Designing an antibody Fv against ribonuclease P protein component

The target is the ribonuclease P protein component from unclassified Gammaproteobacteria: MRSSAEFDSVFKTPSEKVHSTSFLVLAKHLSGTPGTLGLVVGKKNIPKAVARNRFKRIVRESFRHLKTRNIDYVVLAKRPPKTETKKTLRRALDDAFLKIAAAGAPDDQ

The starting VH and VL, each numbered sequentially: VH: QVQLLESGAVLARPGTSVKISCKASGFDDTYGSDHWVKQRPGQGLEWIGGNDLKNGKTMYDPKFQGRVTITADTSTSTVFMELSSLRSEDTAVYYCARRGRPDLAYWGQGTLVTVSS VL: DIQMTQSPSSLSASVGDRVTITCKASQDTGDPFSWYQQKPEKAPKSLIYYVEFFVDGVPSRFSGSGSGTDYTLTISSLQPEDFATYYCLQEGEKGDTFGGGTKVEIK

Computed backbone of the complex, before any changes:
Amino acid sequence: MRSSAEFDSVFKTPSEKVHSTSFLVLAKHLSGTPGTLGLVVGKKNIPKAVARNRFKRIVRESFRHLKTRNIDYVVLAKRPPKTETKKTLRRALDDAFLKIAAAGAPDDQ
Amino acid sequence: QVQLLESGAVLARPGTSVKISCKASGFDDTYGSDHWVKQRPGQGLEWIGGNDLKNGKTMYDPKFQGRVTITADTSTSTVFMELSSLRSEDTAVYYCARRGRPDLAYWGQGTLVTVSS
Amino acid sequence: DIQMTQSPSSLSASVGDRVTITCKASQDTGDPFSWYQQKPEKAPKSLIYYVEFFVDGVPSRFSGSGSGTDYTLTISSLQPEDFATYYCLQEGEKGDTFGGGTKVEIK
């Protein structure tokens, strides 16, 4: 876990935001440091503890497979739609993380 | 179980100082920031300043810069706000509040400071 | 410094009414934006963080929306316990800024 200042920096001035039906991903590109992952999973959005832990696990697995350098991510959980499965959530997270990683690669646009 | 408990009401004279405490209990102190908020009678909320719980950095609204000092004692989980050169317009309730990750916000009960000549 | 214009400053409404409160920032905030409820002689209580996310225990009739400079708190069906003053808060790198408040009174 990083300092509150680093977490707040992602919230206040993210370089990218990706909205989905069941989450919001905020990201900030860093210079020269390995990126980290923060999670915000409220009981109002995911009431059952086992479901919150499952959500966190899937996010962490998606982040781990990405191995993105120099990006801090914060993932905020929304109330999931009833049609959501582990597979659809994981695919949506993978897509969001990859979209953000790709957006940081080129010269400023 | 989590709680911010502020020190008791203060009656002060103009030109003096007051120091208010805010004791935290039941919190994980590795993450977040503490903030102070002023509310004059019948008026809205005004942000005074804050401090980061981990690195100790402080920040103040320009209106209070130079008269307010926010300090912390990590051994007692207590944050302090000292307001100097008191004036009659400093008569207000002063709240401490903790902002952790955005899904939580906690407020103290407020401390009434009365400045009378 | 970011200035926050909250409107209306007060309103009268009946139980069951839909109530909308707005805050407008003087410049793009980047969305770290929250809403608070305060009843007389009580500390403020958090309702919504980061525009639209609920604090635990907040009734579903409250919702938040907005982006950029314009943010809205909506109460879909006003209840007796919702008569209070509401504040928006913008969290900036140079400090936080409250809106001026909106007093919601019973008609």

All structures and binding outcomes here come from computation, not measurement.

Does VL D31→E impair predicted binding to the target? Yes, binding is predicted to suffer. Neither the starting design nor the mutant can be placed reliably on the target, so no contacts explain the cost of lengthening this CDR-L1 acid. The starting design remains the running best.

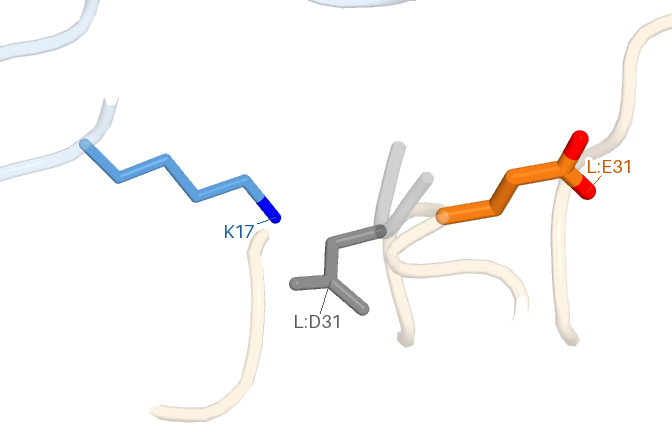
VL D31→E beside target K17, with the old side chain gray, the new one orange and the target blue. Here and below, any dashes link polar atoms that lie close in one sampled model; the discussion ignores those that don't recur across predictions.

Does VH P102→M weaken or strengthen modelled binding? It strengthens it. The complex now takes a definite shape, with the methionine in CDR-H3 resting against target F11 and V40. A long, flexible, nonpolar side chain plausibly suits this hydrophobic patch, and removing proline may also free the loop. The replacement is carried forward.

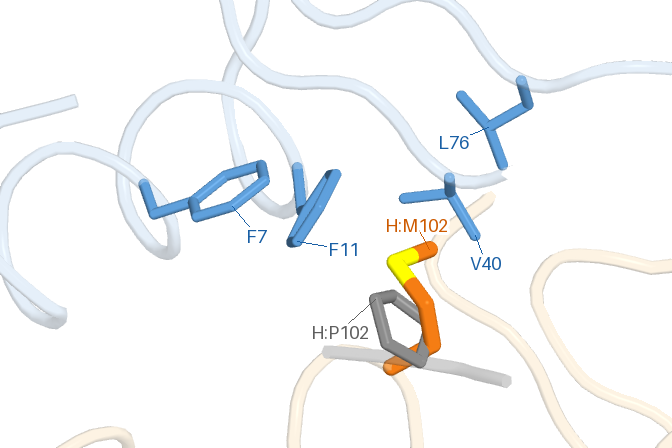
VH P102→M with target F7, F11, V40 and L76.

With that methionine in place, would VL D31→E be a predicted gain or loss? A loss. The aspartate forms a salt bridge with target K17, whereas glutamate gives that up and only grazes target K12 and T13. A new hydrogen bond from VL Y50 to the backbone of target F11 does not compensate. The charge is unchanged, so side-chain length appears to matter.

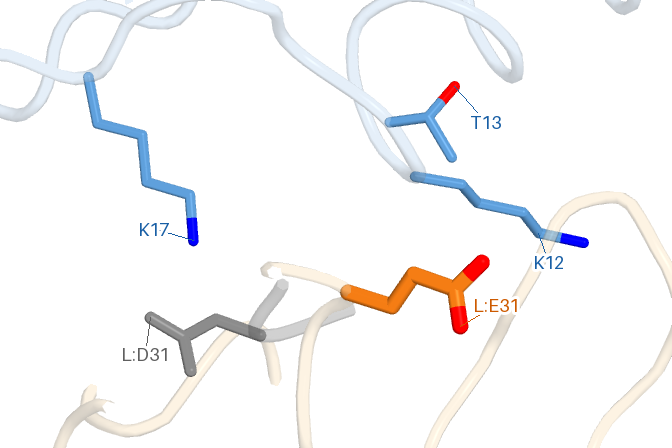
VL D31→E with target K12, T13 and K17.

What is VH R101→A/VL F53→I likely to do to predicted binding? Diminish it greatly. In the running best, VH R101 of CDR-H3 lies against target F7 and hydrogen-bonds to the backbone of target L39, while VL F53 of CDR-L2 covers target L24, L76, A77 and K78. The mutant has no dependable docking position. Alanine lacks arginine's reach and isoleucine lacks a broad ring, so either could be responsible.

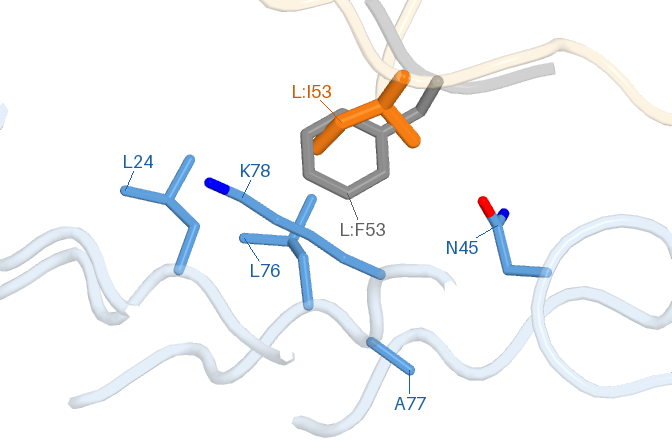
VL F53→I with target L24, L76, A77 and K78.

Is VH R101→Y/VL P32→E expected to impair binding? Yes, severely, and the model no longer settles on an arrangement. Tyrosine keeps bulk near target F7 but may be unable to reproduce the arginine's backbone hydrogen bond. In CDR-L1, the proline that sits against target F11 and K12 becomes an acid, possibly a poor neighbor for an aromatic ring. The two effects cannot be separated.

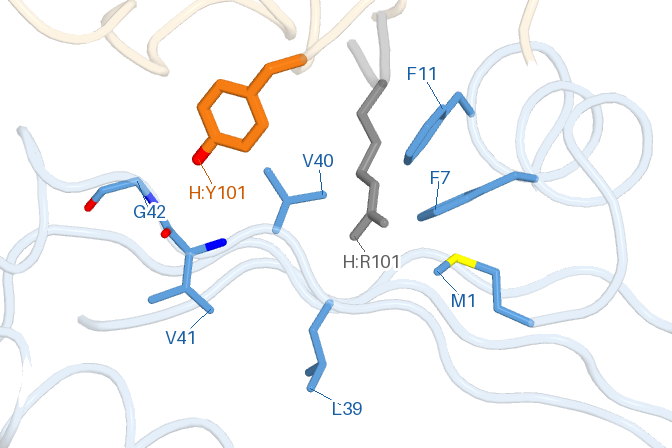
VH R101→Y, laid onto the earlier design's pose, with target F7, F11, L39 and V40.

Does VH R101→M/VL Y49→K weaken or strengthen predicted binding? It weakens it, leaving the placement uncertain. Methionine keeps much of arginine's length but none of its hydrogen-bond donors. VL Y49, a framework residue, leans on target V40, and lysine brings a charge to that nonpolar spot. Every mutant so far that removes VH R101 fares worse, but each also carries another replacement.

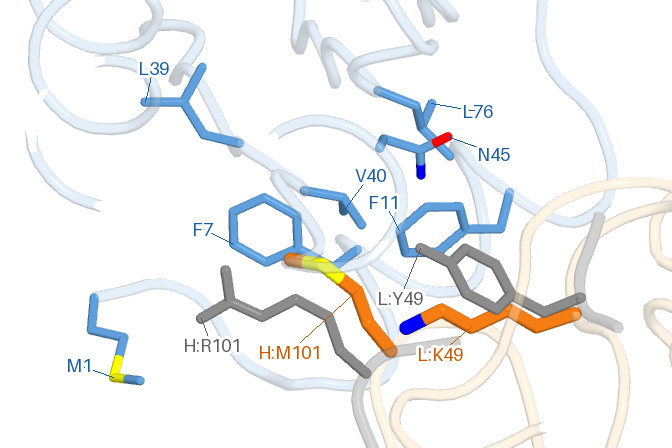
VH R101→M/VL Y49→K with target F7, L39, V40 and L76.

Would VH R99→T/VL F53→G be a gain or a loss for computed binding? A large loss. VH R99 in CDR-H3 forms a salt bridge with target D8 and touches target F11, and threonine is short and uncharged. Glycine removes the whole side chain that covers target L24 and L76. No reliable complex emerges, and either change could account for that.

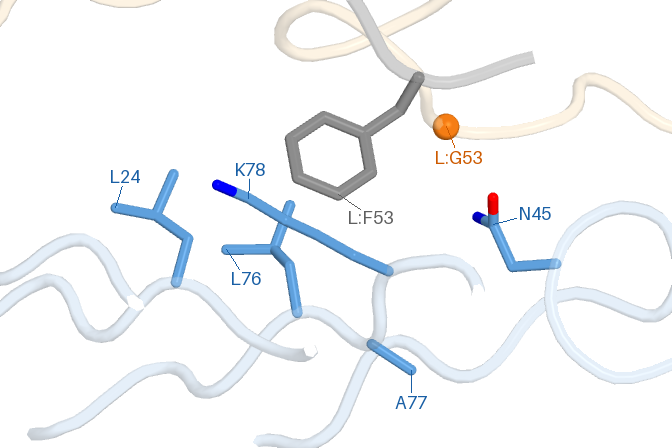
VL F53→G with target L24, L76, A77 and K78.

What is VH Y31→D/VL F54→S likely to do to modelled binding? Enhance it. The tyrosine in CDR-H1 lies against target S3, S4 and F7. Aspartate keeps the contact with S3 and adds hydrogen bonding to S4, including its backbone. Small polar side chains often suit the exposed backbone at the start of a helix, which may apply here.

In CDR-L2, serine touches target K44 just as phenylalanine does, and elsewhere a close approach between the like charges of VH D52 and target D8 disappears. Neither replacement can be credited alone, and both join the running best.

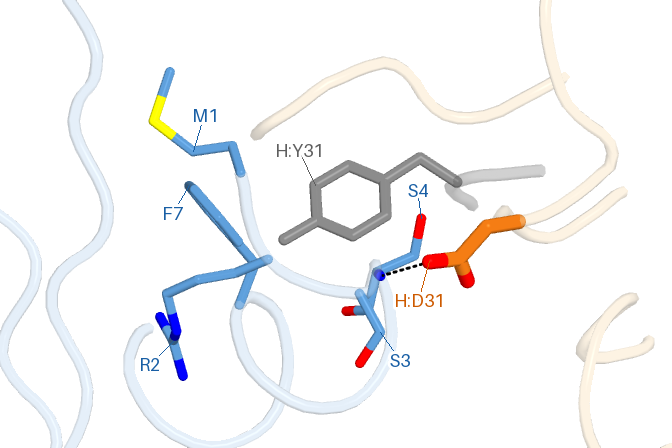
VH Y31→D with target R2, S3, S4 and F7.

Does VL Y50→F/G92→E impair predicted binding? Yes, heavily, and the mutant cannot be positioned with confidence. VL Y50 in CDR-L2 nestles against target F11, L24 and L26 and hydrogen-bonds to target K17. Phenylalanine keeps the ring but lacks the hydroxyl. VL G92 in CDR-L3 bonds to target K12 through its own backbone, and adding a side chain could crowd or reshape that loop. Either explanation is plausible.

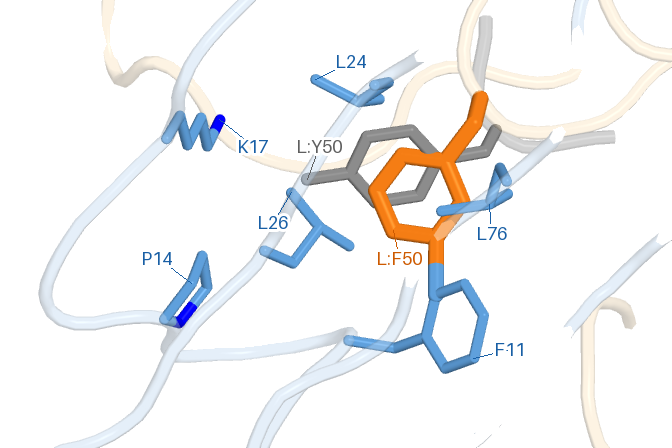
VL Y50→F with target F11, K17, L24 and L26.

Is VL F53→A/E93→Y predicted to weaken or strengthen binding? To weaken it sharply, with no trustworthy complex remaining. Alanine is too small to replace the ring's coverage of target L24, L76 and K78. VL E93 in CDR-L3 touches and hydrogen-bonds to target T13 and pairs with target K28, and tyrosine cannot supply that salt bridge. Shrinking VL F53 again accompanies a large loss, though again alongside another change.

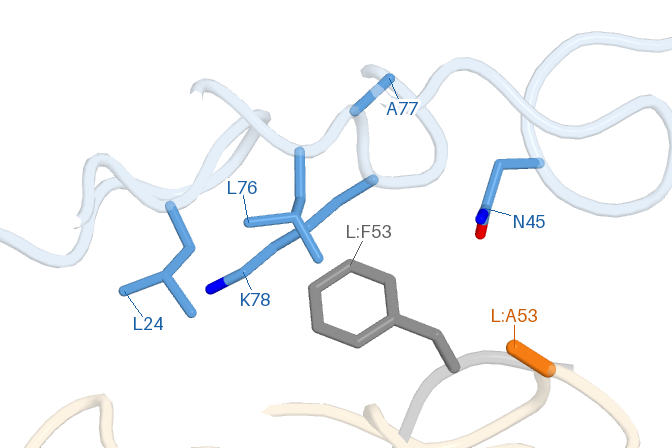
VL F53→A with target L24, L76, A77 and K78.

Would VH R99→T by itself be a predicted gain or loss? A large loss. The running best uses this arginine to pair with target D8 and to touch target F11, and with threonine the docking becomes indeterminate. Charge and reach both seem valuable here. This replacement could therefore explain the earlier VH R99→T/VL F53→G result without any contribution from the glycine.

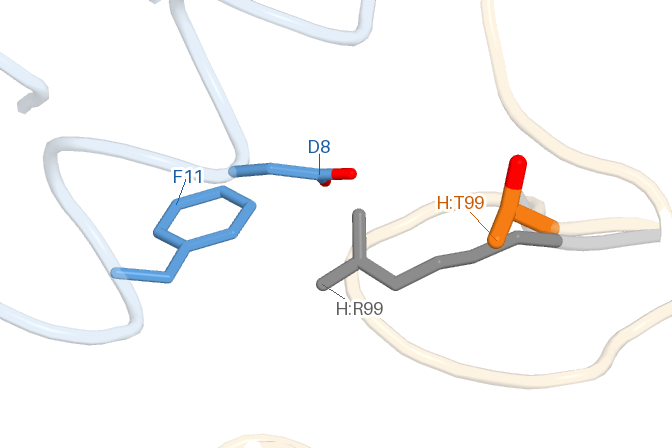
VH R99→T, laid onto the earlier design's pose, with target D8 and F11.

What is VH D31→T likely to do to computed binding? Enhance it. Both residues touch target S3 and hydrogen-bond to the backbone of target S4, but threonine also bonds to the backbone of target A5. Nearby VH D29 now contacts S3 and hydrogen-bonds to the side chain and backbone of S4, although VL V58 loses a backbone bond to target K44. A compact hydroxyl side chain seems to let CDR-H1 fit the helix end more closely. Threonine is carried forward.

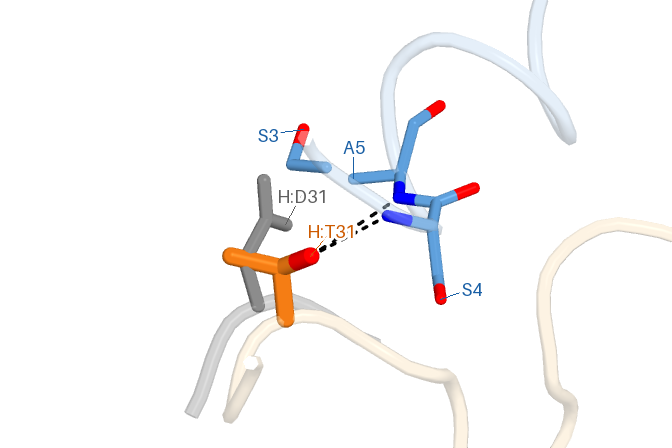
VH D31→T, with the old binder laid onto the new pose, beside target S3, S4 and A5.

Does VL P32→N/Y49→F impair modelled binding? No, it improves it. Asparagine stays against target F11 but gives up proline's contact with target K12, and phenylalanine rests on target V40 as tyrosine does. Elsewhere, VH R101 gains contact with target R2, and VH R99 no longer sits close to the like charge of target K12. The benefit may come from these indirect adjustments, since the replaced residues gain no partners. The pair enters the running best together.

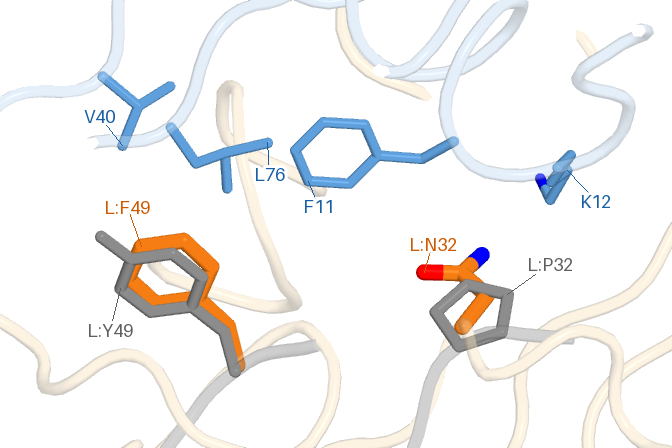
VL P32→N/Y49→F with target F11, K12, V40 and L76.

Does VH D29→L/VL Y50→L weaken or strengthen predicted binding? It weakens it greatly, and the binder's placement becomes unreliable. A leucine side chain cannot make the hydrogen bonds that VH D29 offers target S4. At VL 50, leucine remains nonpolar but lacks both the ring that meets target F11, L24 and L26 and the hydroxyl for target K17. Both sites lose polar groups, and their shares of the damage are unknown.

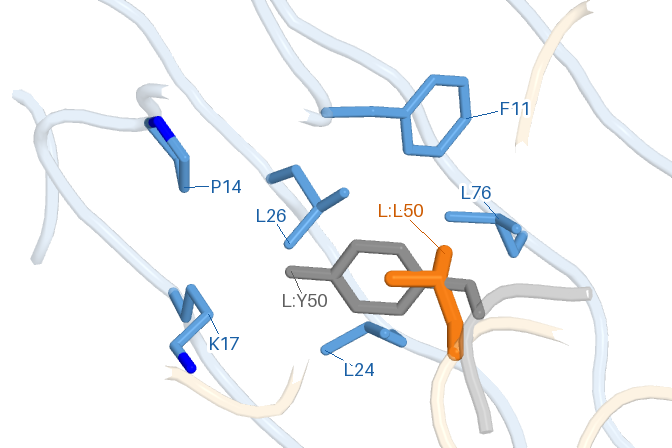
VL Y50→L with target F11, K17, L24 and L26.

Would VL F49→E/E91→K be a gain or a loss for expected binding? A large loss. Glutamate hardly reaches target V40, on which the phenylalanine rests. In CDR-L3, VL E91 only brushes target K12, whereas the new lysine forms a salt bridge with target D8. However, VH R99 loses its own bridge to D8, suggesting that the lysine displaces it, and VH T31 loses its bond to the backbone of target S4.

New contacts from VH R101 to target D8 and V40, and from VL N32 to the backbone of target F11, do not make up the difference. A new salt bridge may be worth little if it costs an existing one.

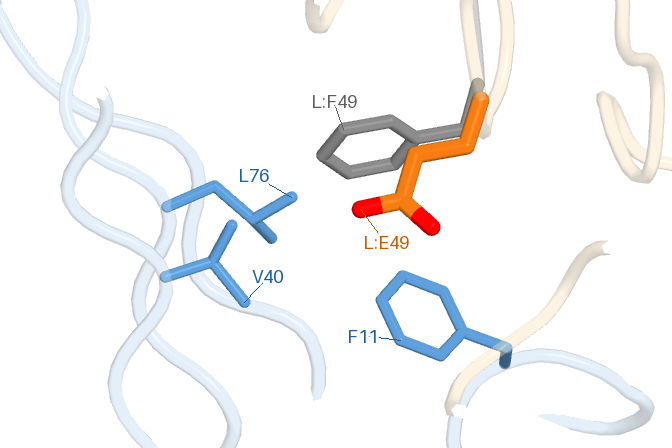
VL F49→E with target F11, V40 and L76.

What is VL E93→N likely to do to predicted binding? Little or nothing. In the running best, this glutamate now only lies against target T13, without its earlier salt bridge, and asparagine skims target K12 and T13. The charge seems dispensable in this arrangement. The running best keeps its glutamate.

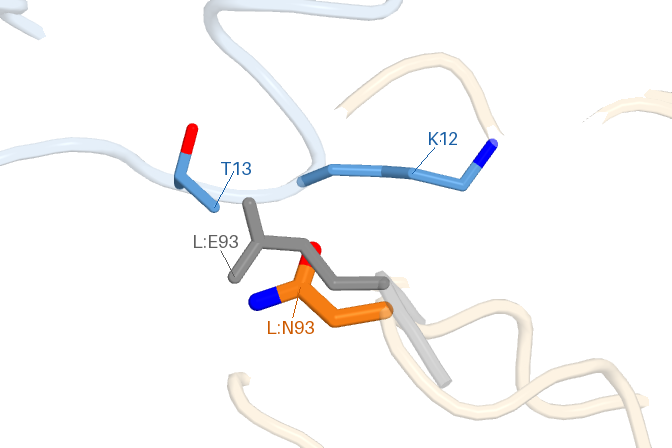
VL E93→N with target K12 and T13.

The best design overall carries VH Y31→T/P102→M and VL P32→N/Y49→F/F54→S. It has a confidently modelled interface and is predicted to bind far better than the start: VH: QVQLLESGAVLARPGTSVKISCKASGFDDTTGSDHWVKQRPGQGLEWIGGNDLKNGKTMYDPKFQGRVTITADTSTSTVFMELSSLRSEDTAVYYCARRGRMDLAYWGQGTLVTVSS VL: DIQMTQSPSSLSASVGDRVTITCKASQDTGDNFSWYQQKPEKAPKSLIFYVEFSVDGVPSRFSGSGSGTDYTLTISSLQPEDFATYYCLQEGEKGDTFGGGTKVEIK

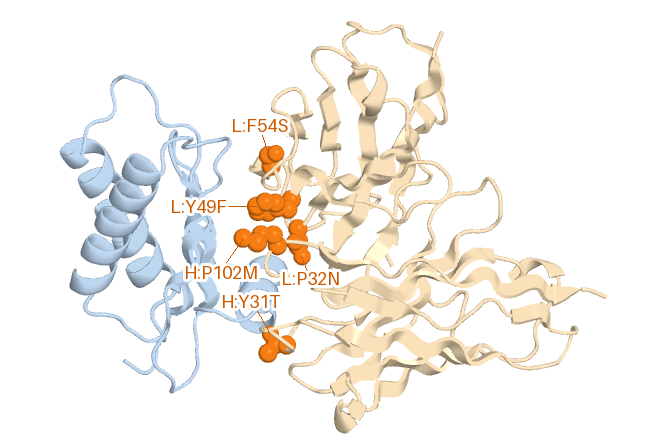
The final complex, with the target pale blue, the binder pale orange and side chains that differ from the start as orange spheres.

The predictions favor nonpolar cover over the target's hydrophobic face: methionine at VH 102 against target F11 and V40, and aromatic rings at VL 49 against V40, VL 50 against F11, L24 and L26, and VL 53 against L24 and L76. Around that core they favor precisely sized polar groups: arginine at VH 99 for target D8, aspartate at VL 31 and tyrosine's hydroxyl at VL 50 for target K17, and threonine at VH 31 with aspartate at VH 29 for the helix beginning at target S4. Arginine at VH 101, beside target R2 and F7, also appears worth keeping, while VL 93 tolerates asparagine.

The clearest predicted penalties come from replacing VH R99 with threonine and lengthening VL D31. On the weaker evidence of paired replacements, the predictions also discourage a charge at VL 49, a smaller residue at VL 53, loss of the VL Y50 hydroxyl, and a rival positive charge near target D8.